Fitting an antibody to a winged helix protein

How does an antibody hold a surface where oily side chains, exposed backbone and charges of both signs lie side by side? Covering a nonpolar patch releases water, but burying a polar group costs energy unless it finds a partner. That is the problem posed by our target, a winged helix DNA-binding domain-containing protein from Microbacterium. Every structure and binding effect here is computed, and none is measured.

Here is the target: MSDVARFLPLSHRSPDDVTTPDRRAQIAALLALAAPVFDAASSDRRRAFLDEAGLSRDIGGGAALGEVADEIAQGRRRSIRELTAVTRAYLGLPGDRPPLPFDIAGAVALAAGAKAPFARRAAIAGHTVRATDAGWTFGRGPEISASADDIVAFLTGVSDTPPRRTRIS

And here is the starting antibody Fv: VH: QVQLVQSGAEVKKPGASVKVSCKASGYIFEDIVFHWVRQAPGQGLEWMGETYLARNYATYNEKFKGKATMTRDTSTSTAYMELSSLRSEDTAVYYCTILDSEYNSYGYWGQGTLVTVSS VL: DIVMTQTPLSLSVTPGQPASISCRSSQSLLNPFGQYSLEWYLQKPGQSPKLLIYKASNRASGVPDRFSGSGSGTDFTLKISRVEAEDVGVYYCFQYLHYPITFGQGTKLEIK

Predicted structure:
Amino acid sequence: MSDVARFLPLSHRSPDDVTTPDRRAQIAALLALAAPVFDAASSDRRRAFLDEAGLSRDIGGGAALGEVADEIAQGRRRSIRELTAVTRAYLGLPGDRPPLPFDIAGAVALAAGAKAPFARRAAIAGHTVRATDAGWTFGRGPEISASADDIVAFLTGVSDTPPRRTRIS
Amino acid sequence: QVQLVQSGAEVKKPGASVKVSCKASGYIFEDIVFHWVRQAPGQGLEWMGETYLARNYATYNEKFKGKATMTRDTSTSTAYMELSSLRSEDTAVYYCTILDSEYNSYGYWGQGTLVTVSS
Amino acid sequence: DIVMTQTPLSLSVTPGQPASISCRSSQSLLNPFGQYSLEWYLQKPGQSPKLLIYKASNRASGVPDRFSGSGSGTDFTLKISRVEAEDVGVYYCFQYLHYPITFGQGTKLEIK
Repeated sequence: MSDVARFLPLSHRSPDDVTTPDRRAQIAALLALAAPVFDAASSDRRRAFLDEAGLSRDIGGGAALGEVADEIAQGRRRSIRELTAVTRAYLGLPGDRPPLPFDIAGAVALAAGAKAPFARRAAIAGHTVRATDAGWTFGRGPEISASADDIVAFLTGVSDTPPRRTRIS
Repeated sequence: QVQLVQSGAEVKKPGASVKVSCKASGYIFEDIVFHWVRQAPGQGLEWMGETYLARNYATYNEKFKGKATMTRDTSTSTAYMELSSLRSEDTAVYYCTILDSEYNSYGYWGQGTLVTVSS
Repeated sequence: DIVMTQTPLSLSVTPGQPASISCRSSQSLLNPFGQYSLEWYLQKPGQSPKLLIYKASNRASGVPDRFSGSGSGTDFTLKISRVEAEDVGVYYCFQYLHYPITFGQGTKLEIK
């Protein structure tokens, strides 16, 4: 069993705040980061992004992504599952994209680590996983590491490359 | 047991450019991230941006977009920061630092590179 | 941008007496794994910054146990139980949870 599940929130500040985190702001922020690449892409690539992000039903396919982000921010509450879908779509963008915001990457890694298929959980079992840029860690044991993007890509299935310790000197 | 060694002090005239280097040596992993921090005389520390050793990508503090260009050479474990169109306000010490699991956060800093811009 | 506010900005302490420095962030520094992305540094005159405390409360290797960090959410404190002459310099808090990465203004510690 993955150690990631041990980090689920337990604090009581407000019943609504603790029990049902709202991901609207994080989704909107991620869509704003995606907008330059998305808005310049072909209609086929824009549709593929929206399908992967789970946004095709909510938003018309012709809208600029910044407008989509604004509508999400002002709309209904959004779940970690919805943030994960947007994150997967984001990671599929060309390599010119900015890295995931560290808090978004951490939240998705925590959720995806708990729900990843057995083979992926087994690849990190018994290790401390460290995000070399974001600085957060989870699990116990000998360290393995990758960028936050790569950890999230692995746990969500966007990439098959597991975190690893690659020494160059 | 990591060492960050920066290039030497520079004196430049306004309008020139300068390129500062930061070489990492010792027990180095390919997934490290270099950060650049400036300190104007008598002032505090200010984060300028970062570059990844393994990726040709940099994230900039908006304040320094257009002023700084951050690159790296993966084969020599060296980060570079070029400052263009220098002004007297760019006079500062420029530090590099890294984050890696072996370093307990941002525990390793270069010695700093003084860049002086004067006419 | 996350604003990091240190108080006091200057501190004069008799050797052997305690010192306390406060750092407040404009947003929570709690990451999803229950860790605080908050560090404390000491920059002695003419030197590079040196790490004292990472993740709000953990002493870096080689840091004397008279240094301790505490706090949560947005409010953090660095304490020196007995100030020594070698503790002179400027203390900075530093957050790396949110871009852009930001430092506090610094607290200059002097011996009285």

Numbering runs sequentially along each chain, without an antibody numbering scheme. Each candidate is made from the best design so far, which we call the template, and compared with it.

We begin with heavy-chain F29Q + L99Y and light-chain Y99M. The phenylalanine lies along target R165 to R167, the leucine against target D133, and the tyrosine against target F102. Predicted affinity goes down sharply, and we keep the starting design. No reliable pose emerges, so we cannot tell which contact matters.

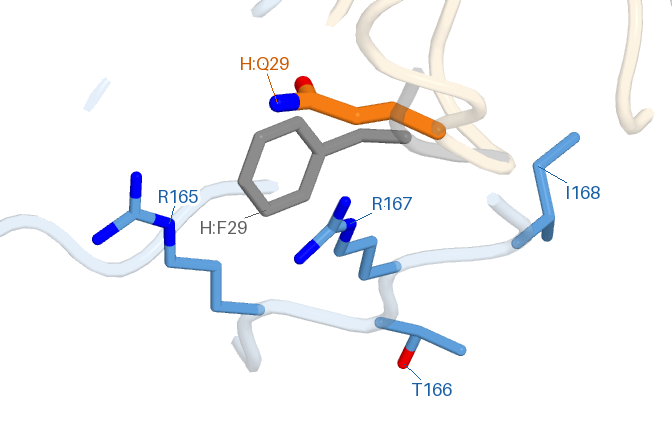
Heavy-chain F29Q, laid onto the template's pose near target R165 to I168, with the old side chain gray, the new one orange and target residues blue. In every panel, a dashed line is a polar contact in that particular model; the text goes by what most predictions agree on, which may be fewer bonds.

Next comes heavy-chain S101P + light-chain Y99R. The serine grazes target R130 and E143, and the tyrosine meets target F102. In predicted binding, the advantage goes to the candidate, which becomes the template. The proline's backbone hydrogen-bonds to target R130, the arginine still lies against target F102, and heavy-chain N104 gains a hydrogen bond to the backbone of target G135. Proline may stiffen the loop helpfully, though either change could be responsible.

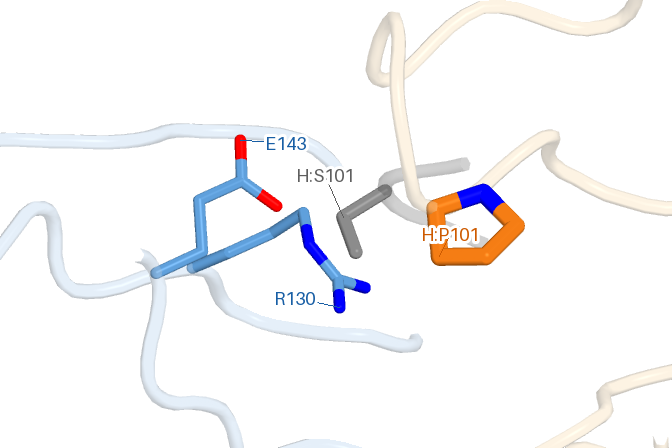
Heavy-chain S101P beside target R130 and E143.

Now consider heavy-chain Y52K + light-chain N31D. The tyrosine rests on target P99 and D133 and hydrogen-bonds to the latter, while the asparagine brushes target W136. This candidate is predicted to bind less avidly than the template. The aspartate remains peripheral, and the lysine only skims target T132 and S147. A positive charge apparently does not guarantee a salt bridge to the target's nearby aspartate.

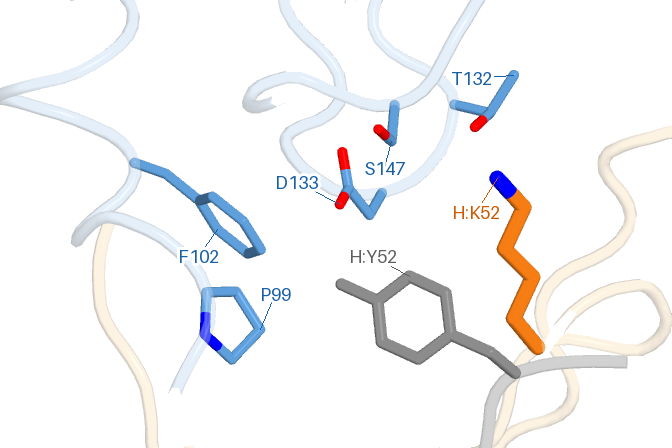
Heavy-chain Y52K with target P99, T132, D133 and S147.

Light-chain F33L + R99A alters a phenylalanine nestled among target G106, L110, W136 and F138, and the arginine against target F102. The modelled interface becomes much weaker, with no dependable pose. Both replacements are smaller, so lost packing is a plausible cause.

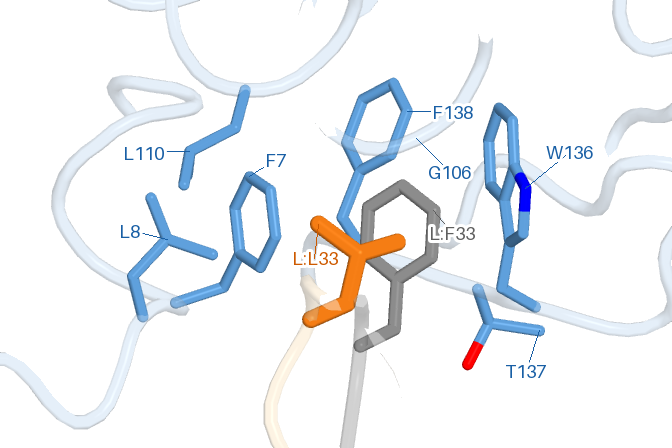
Light-chain F33L among target G106, L110, W136 and F138.

Take heavy-chain Y27L + Y52M with light-chain P32K. These residues contact, respectively, target I168, the target's P99 and D133, and the target helix at D103, G106 and A107. Predicted affinity falls steeply. The leucine makes only glancing contact, the methionine packs but loses the hydrogen bond, and the lysine approaches target R23, which may repel it.

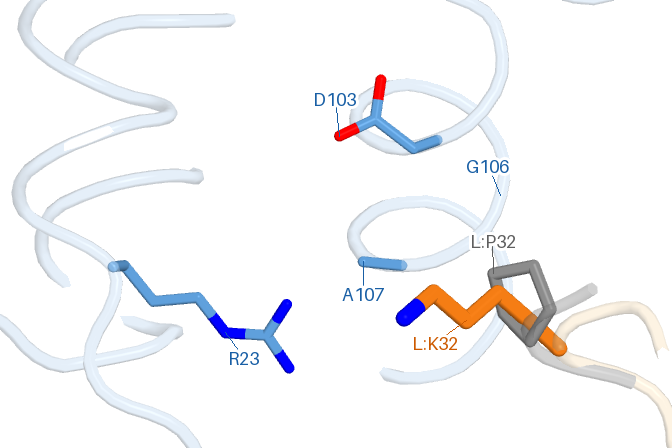
Light-chain P32K with target R23, D103, G106 and A107.

In heavy-chain Y57N + L99G, the tyrosine lies on target P98 and P99, and the leucine on target T132. The template has a large advantage in predicted binding, and the candidate finds no convincing pose. Aromatic rings stack well on prolines, which asparagine cannot imitate, and glycine may also loosen its loop.

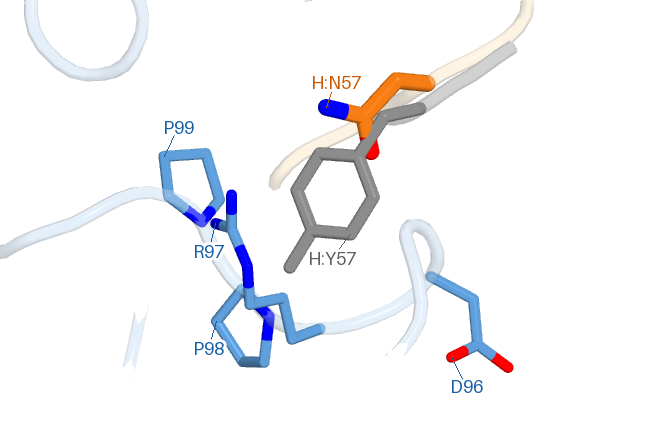
Heavy-chain Y57N, laid onto the template's pose beside target R97, P98 and P99.

Light-chain P32H + R99W revisits the proline on the target helix and the arginine on target F102. This candidate is expected to bind far less avidly. Histidine keeps contact with target G106 and A107, and tryptophan spreads across target P99 to F102. Yet heavy-chain V33 loses target D133, and heavy-chain R55 loses its hydrogen bond to the backbone of target R97. Perhaps the added bulk unsettles contacts elsewhere.

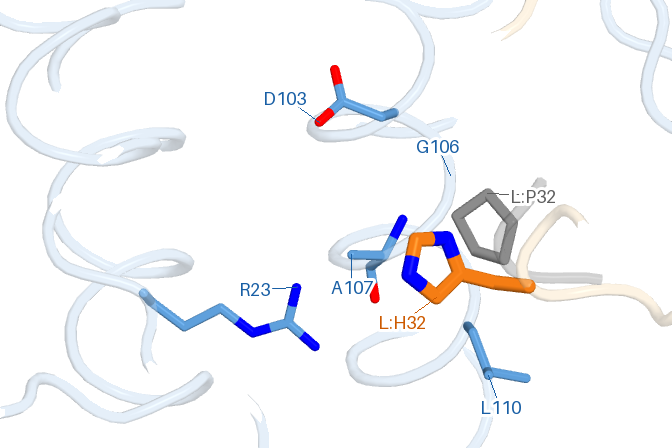
Light-chain P32H beside target D103, G106 and A107.

Heavy-chain Y52F + Y57R changes both the tyrosine bonded to target D133 and the one covering target P98 and P99. The interface is predicted to become much weaker. The pose shifts, and the arginine forms a salt bridge with target D149 but sits near the positive target R97. That bridge seems poor compensation for losing the hydroxyl's bond and the packing on the prolines.

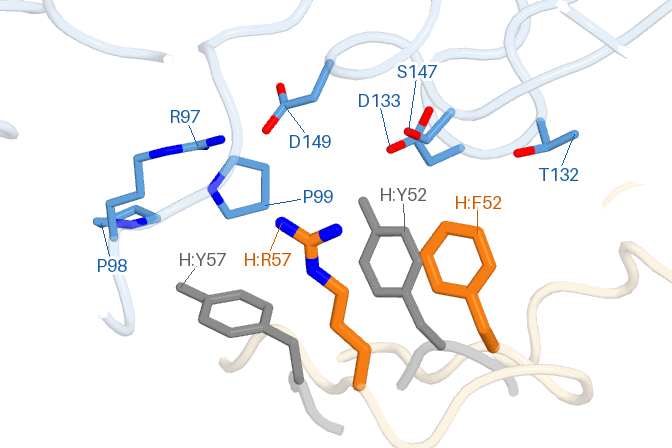
Heavy-chain Y52F + Y57R with target R97, P98, P99, D133 and D149.

We turn to heavy-chain Y103R + light-chain H98Q. The tyrosine has no lasting contact, and the histidine lies against target D103. Predicted affinity goes up, and both changes enter the template. The glutamine has no steady partner, while the arginine forms a salt bridge with target E143, despite nearing target R130. Gaining a charge pair from an idle position may explain the improvement.

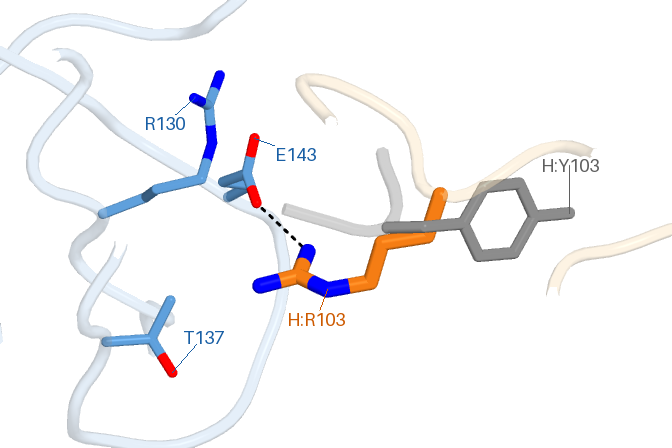
Heavy-chain Y103R with target R130, T137 and E143.

Next is heavy-chain Y52N with light-chain F33N + R99F. The tyrosine and arginine both now hydrogen-bond to target D133, the arginine through the target's backbone, and the phenylalanine fills the patch around target W136. Predicted binding favors the template by a wide margin. No trustworthy pose appears, plausibly because several anchors go at once.

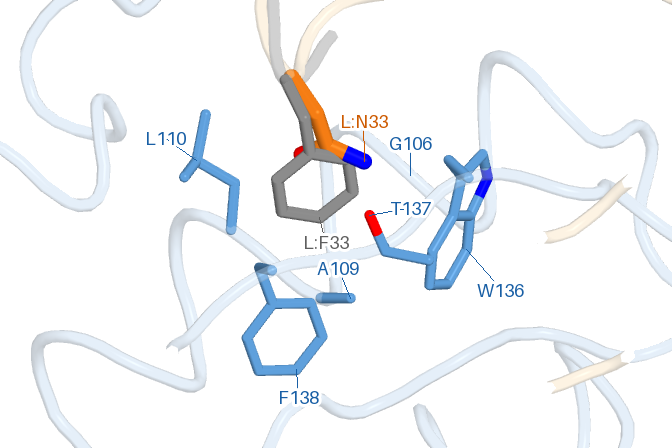
Light-chain F33N, laid onto the template's pose near target L110, W136 and F138.

Consider heavy-chain R55S + Y108A with light-chain Y96S. The arginine hydrogen-bonds to the backbone of target R97, the heavy-chain tyrosine grazes target I168, and the light-chain tyrosine covers target A134 and G135. This candidate is predicted to bind less avidly. The pose moves, and the short replacements make little or no contact, suggesting that reach matters somewhere among them.

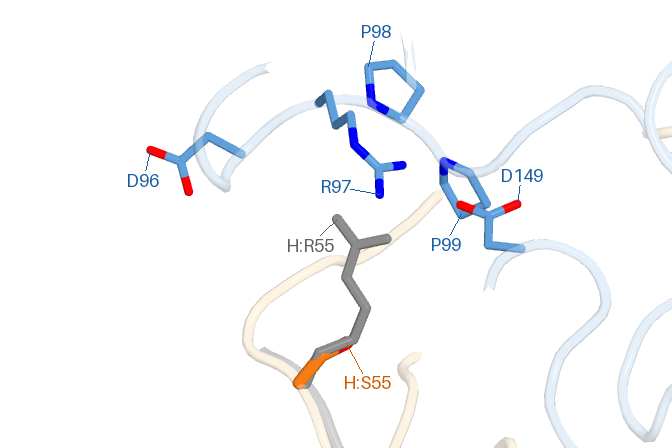
Heavy-chain R55S with target R97, P98 and D149.

Heavy-chain Y27F with light-chain P32V + I101L alters a tyrosine skimming target R167 to S169, the proline on target G106 and A107, and an isoleucine without a steady partner. The modelled interface becomes stronger, so all three changes carry forward. Phenylalanine brushes target I168, valine rests on target G106, and leucine just reaches target F102. Light-chain R99 moves its backbone-directed hydrogen bond from target D133 to L100. These modest differences do not clearly explain the gain.

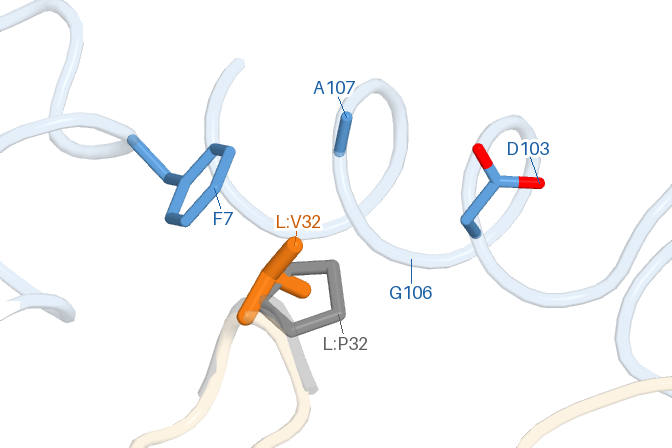
Light-chain P32V beside target D103, G106 and A107.

Now try heavy-chain R103T + Y106L with light-chain L97Y. In this template the arginine lies near target R130 without a steady bridge to target E143, the tyrosine has no lasting contact, and the leucine grazes target F102. Predicted affinity goes down. The new side chains touch little, but the pose shifts, and heavy-chain I28, F29 and D31 lose contacts with target R167, T166 and T132. The damage may be indirect.

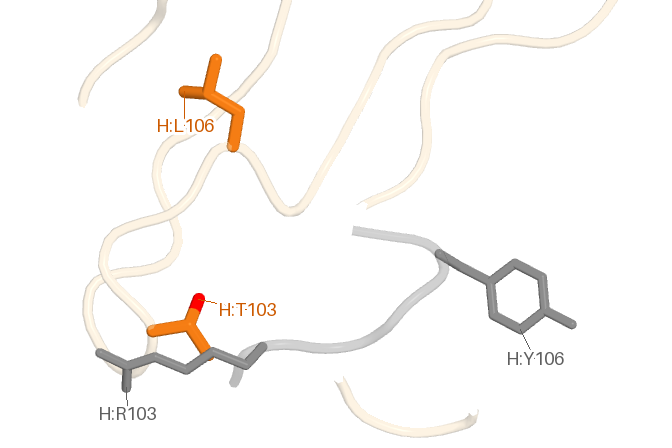
Heavy-chain R103T + Y106L, with the template laid onto the new pose and no target residue close enough to draw.

Light-chain L97I + Q98R changes two residues that only brush target F102. In predicted binding it is roughly a tie, and the template stays. The replacements are just as peripheral, which probably explains the tolerance.

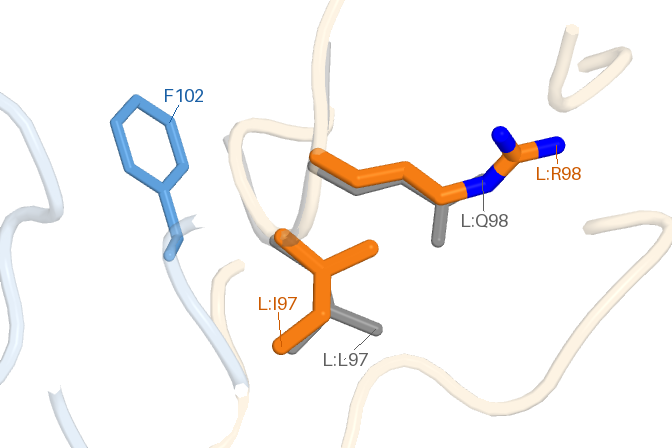
Light-chain L97I + Q98R near target F102.

Then we have heavy-chain V33H + P101E with light-chain F33L. The valine meets target D133, the proline skims target R130 and E143, and the phenylalanine occupies its nonpolar patch. This candidate is expected to bind far less avidly. Histidine extends to target T132 and S147, glutamate forms no salt bridge, and heavy-chain D31 loses its hydrogen bond to target T132. Leucine stays in the patch but misses target G106, so crowding and poorer filling could both contribute.

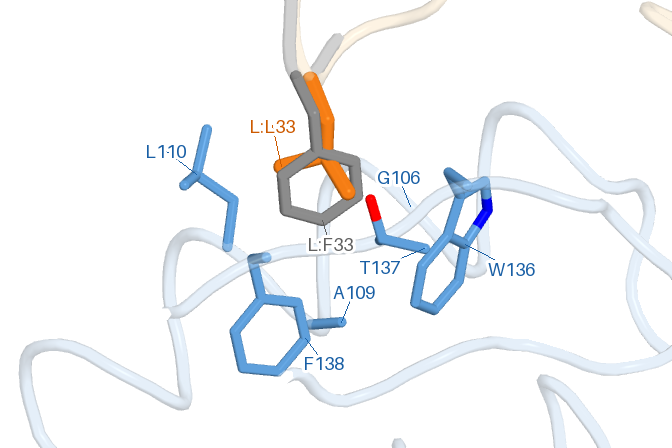
Light-chain F33L with target G106, L110, W136 and F138.

Heavy-chain Y108F + light-chain Y96F removes the hydroxyls from tyrosines that respectively graze target I168 and cover target A134 and G135. The predicted interface becomes neither appreciably stronger nor weaker, and the template stays. The heavy-chain ring loses its faint contact while the light-chain ring keeps its packing, so both hydroxyls seem dispensable.

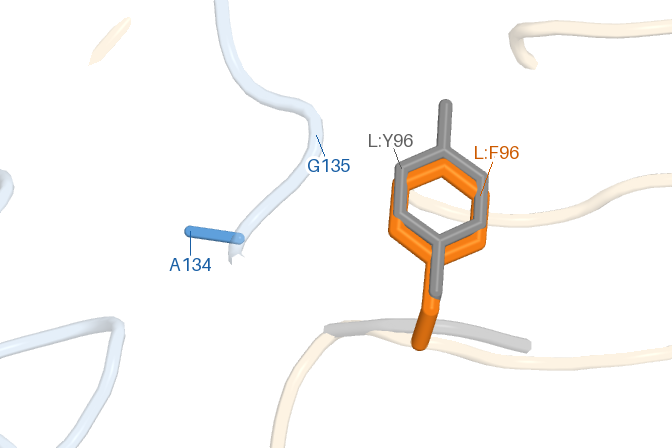
Light-chain Y96F against target A134 and G135.

The best design therefore carries heavy-chain Y27F + S101P + Y103R and light-chain P32V + H98Q + Y99R + I101L. It has a confidently modelled interface and is predicted to bind far better than the start.

Here is its sequence: VH: QVQLVQSGAEVKKPGASVKVSCKASGFIFEDIVFHWVRQAPGQGLEWMGETYLARNYATYNEKFKGKATMTRDTSTSTAYMELSSLRSEDTAVYYCTILDPERNSYGYWGQGTLVTVSS VL: DIVMTQTPLSLSVTPGQPASISCRSSQSLLNVFGQYSLEWYLQKPGQSPKLLIYKASNRASGVPDRFSGSGSGTDFTLKISRVEAEDVGVYYCFQYLQRPLTFGQGTKLEIK

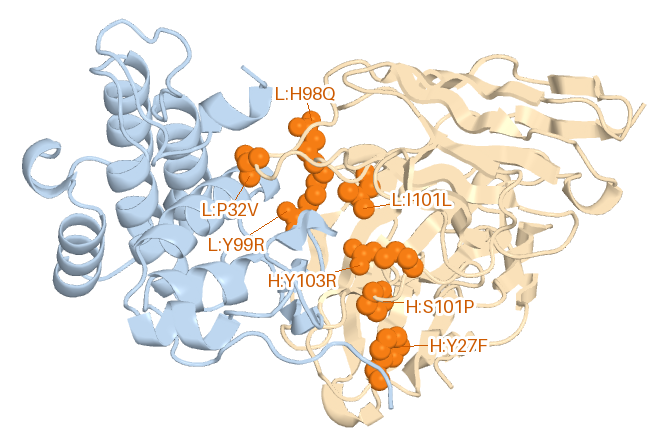
The final complex, with the target pale blue, the binder pale orange and the side chains that differ from the start as orange spheres.

So what does this target want? Our changes come in groups, so each preference is an inference. The predictions favor aromatic anchors: light-chain F33 in the patch around target W136, heavy-chain Y57 on target P98 and P99, and heavy-chain Y52 with its hydroxyl on target D133. A ring at light-chain 96, with or without a hydroxyl, suits target A134 and G135, and a compact nonpolar residue at light-chain 32 suits the target helix.

They also favor long side chains that can hydrogen-bond. In the final model, light-chain R99 lies on target F102, bonds to the backbone of target L100 and bridges to target D133, while heavy-chain R55 bonds to the target's backbone and bridges to target D149. Heavy-chain P101 and R103 are worth keeping, though their contacts explain less.

The predictions argue against shrinking the aromatic anchors, trading them for charges, or adding bulk at light-chain 32 and 99. For room to experiment, they point to the rim, at light-chain 97 and 98.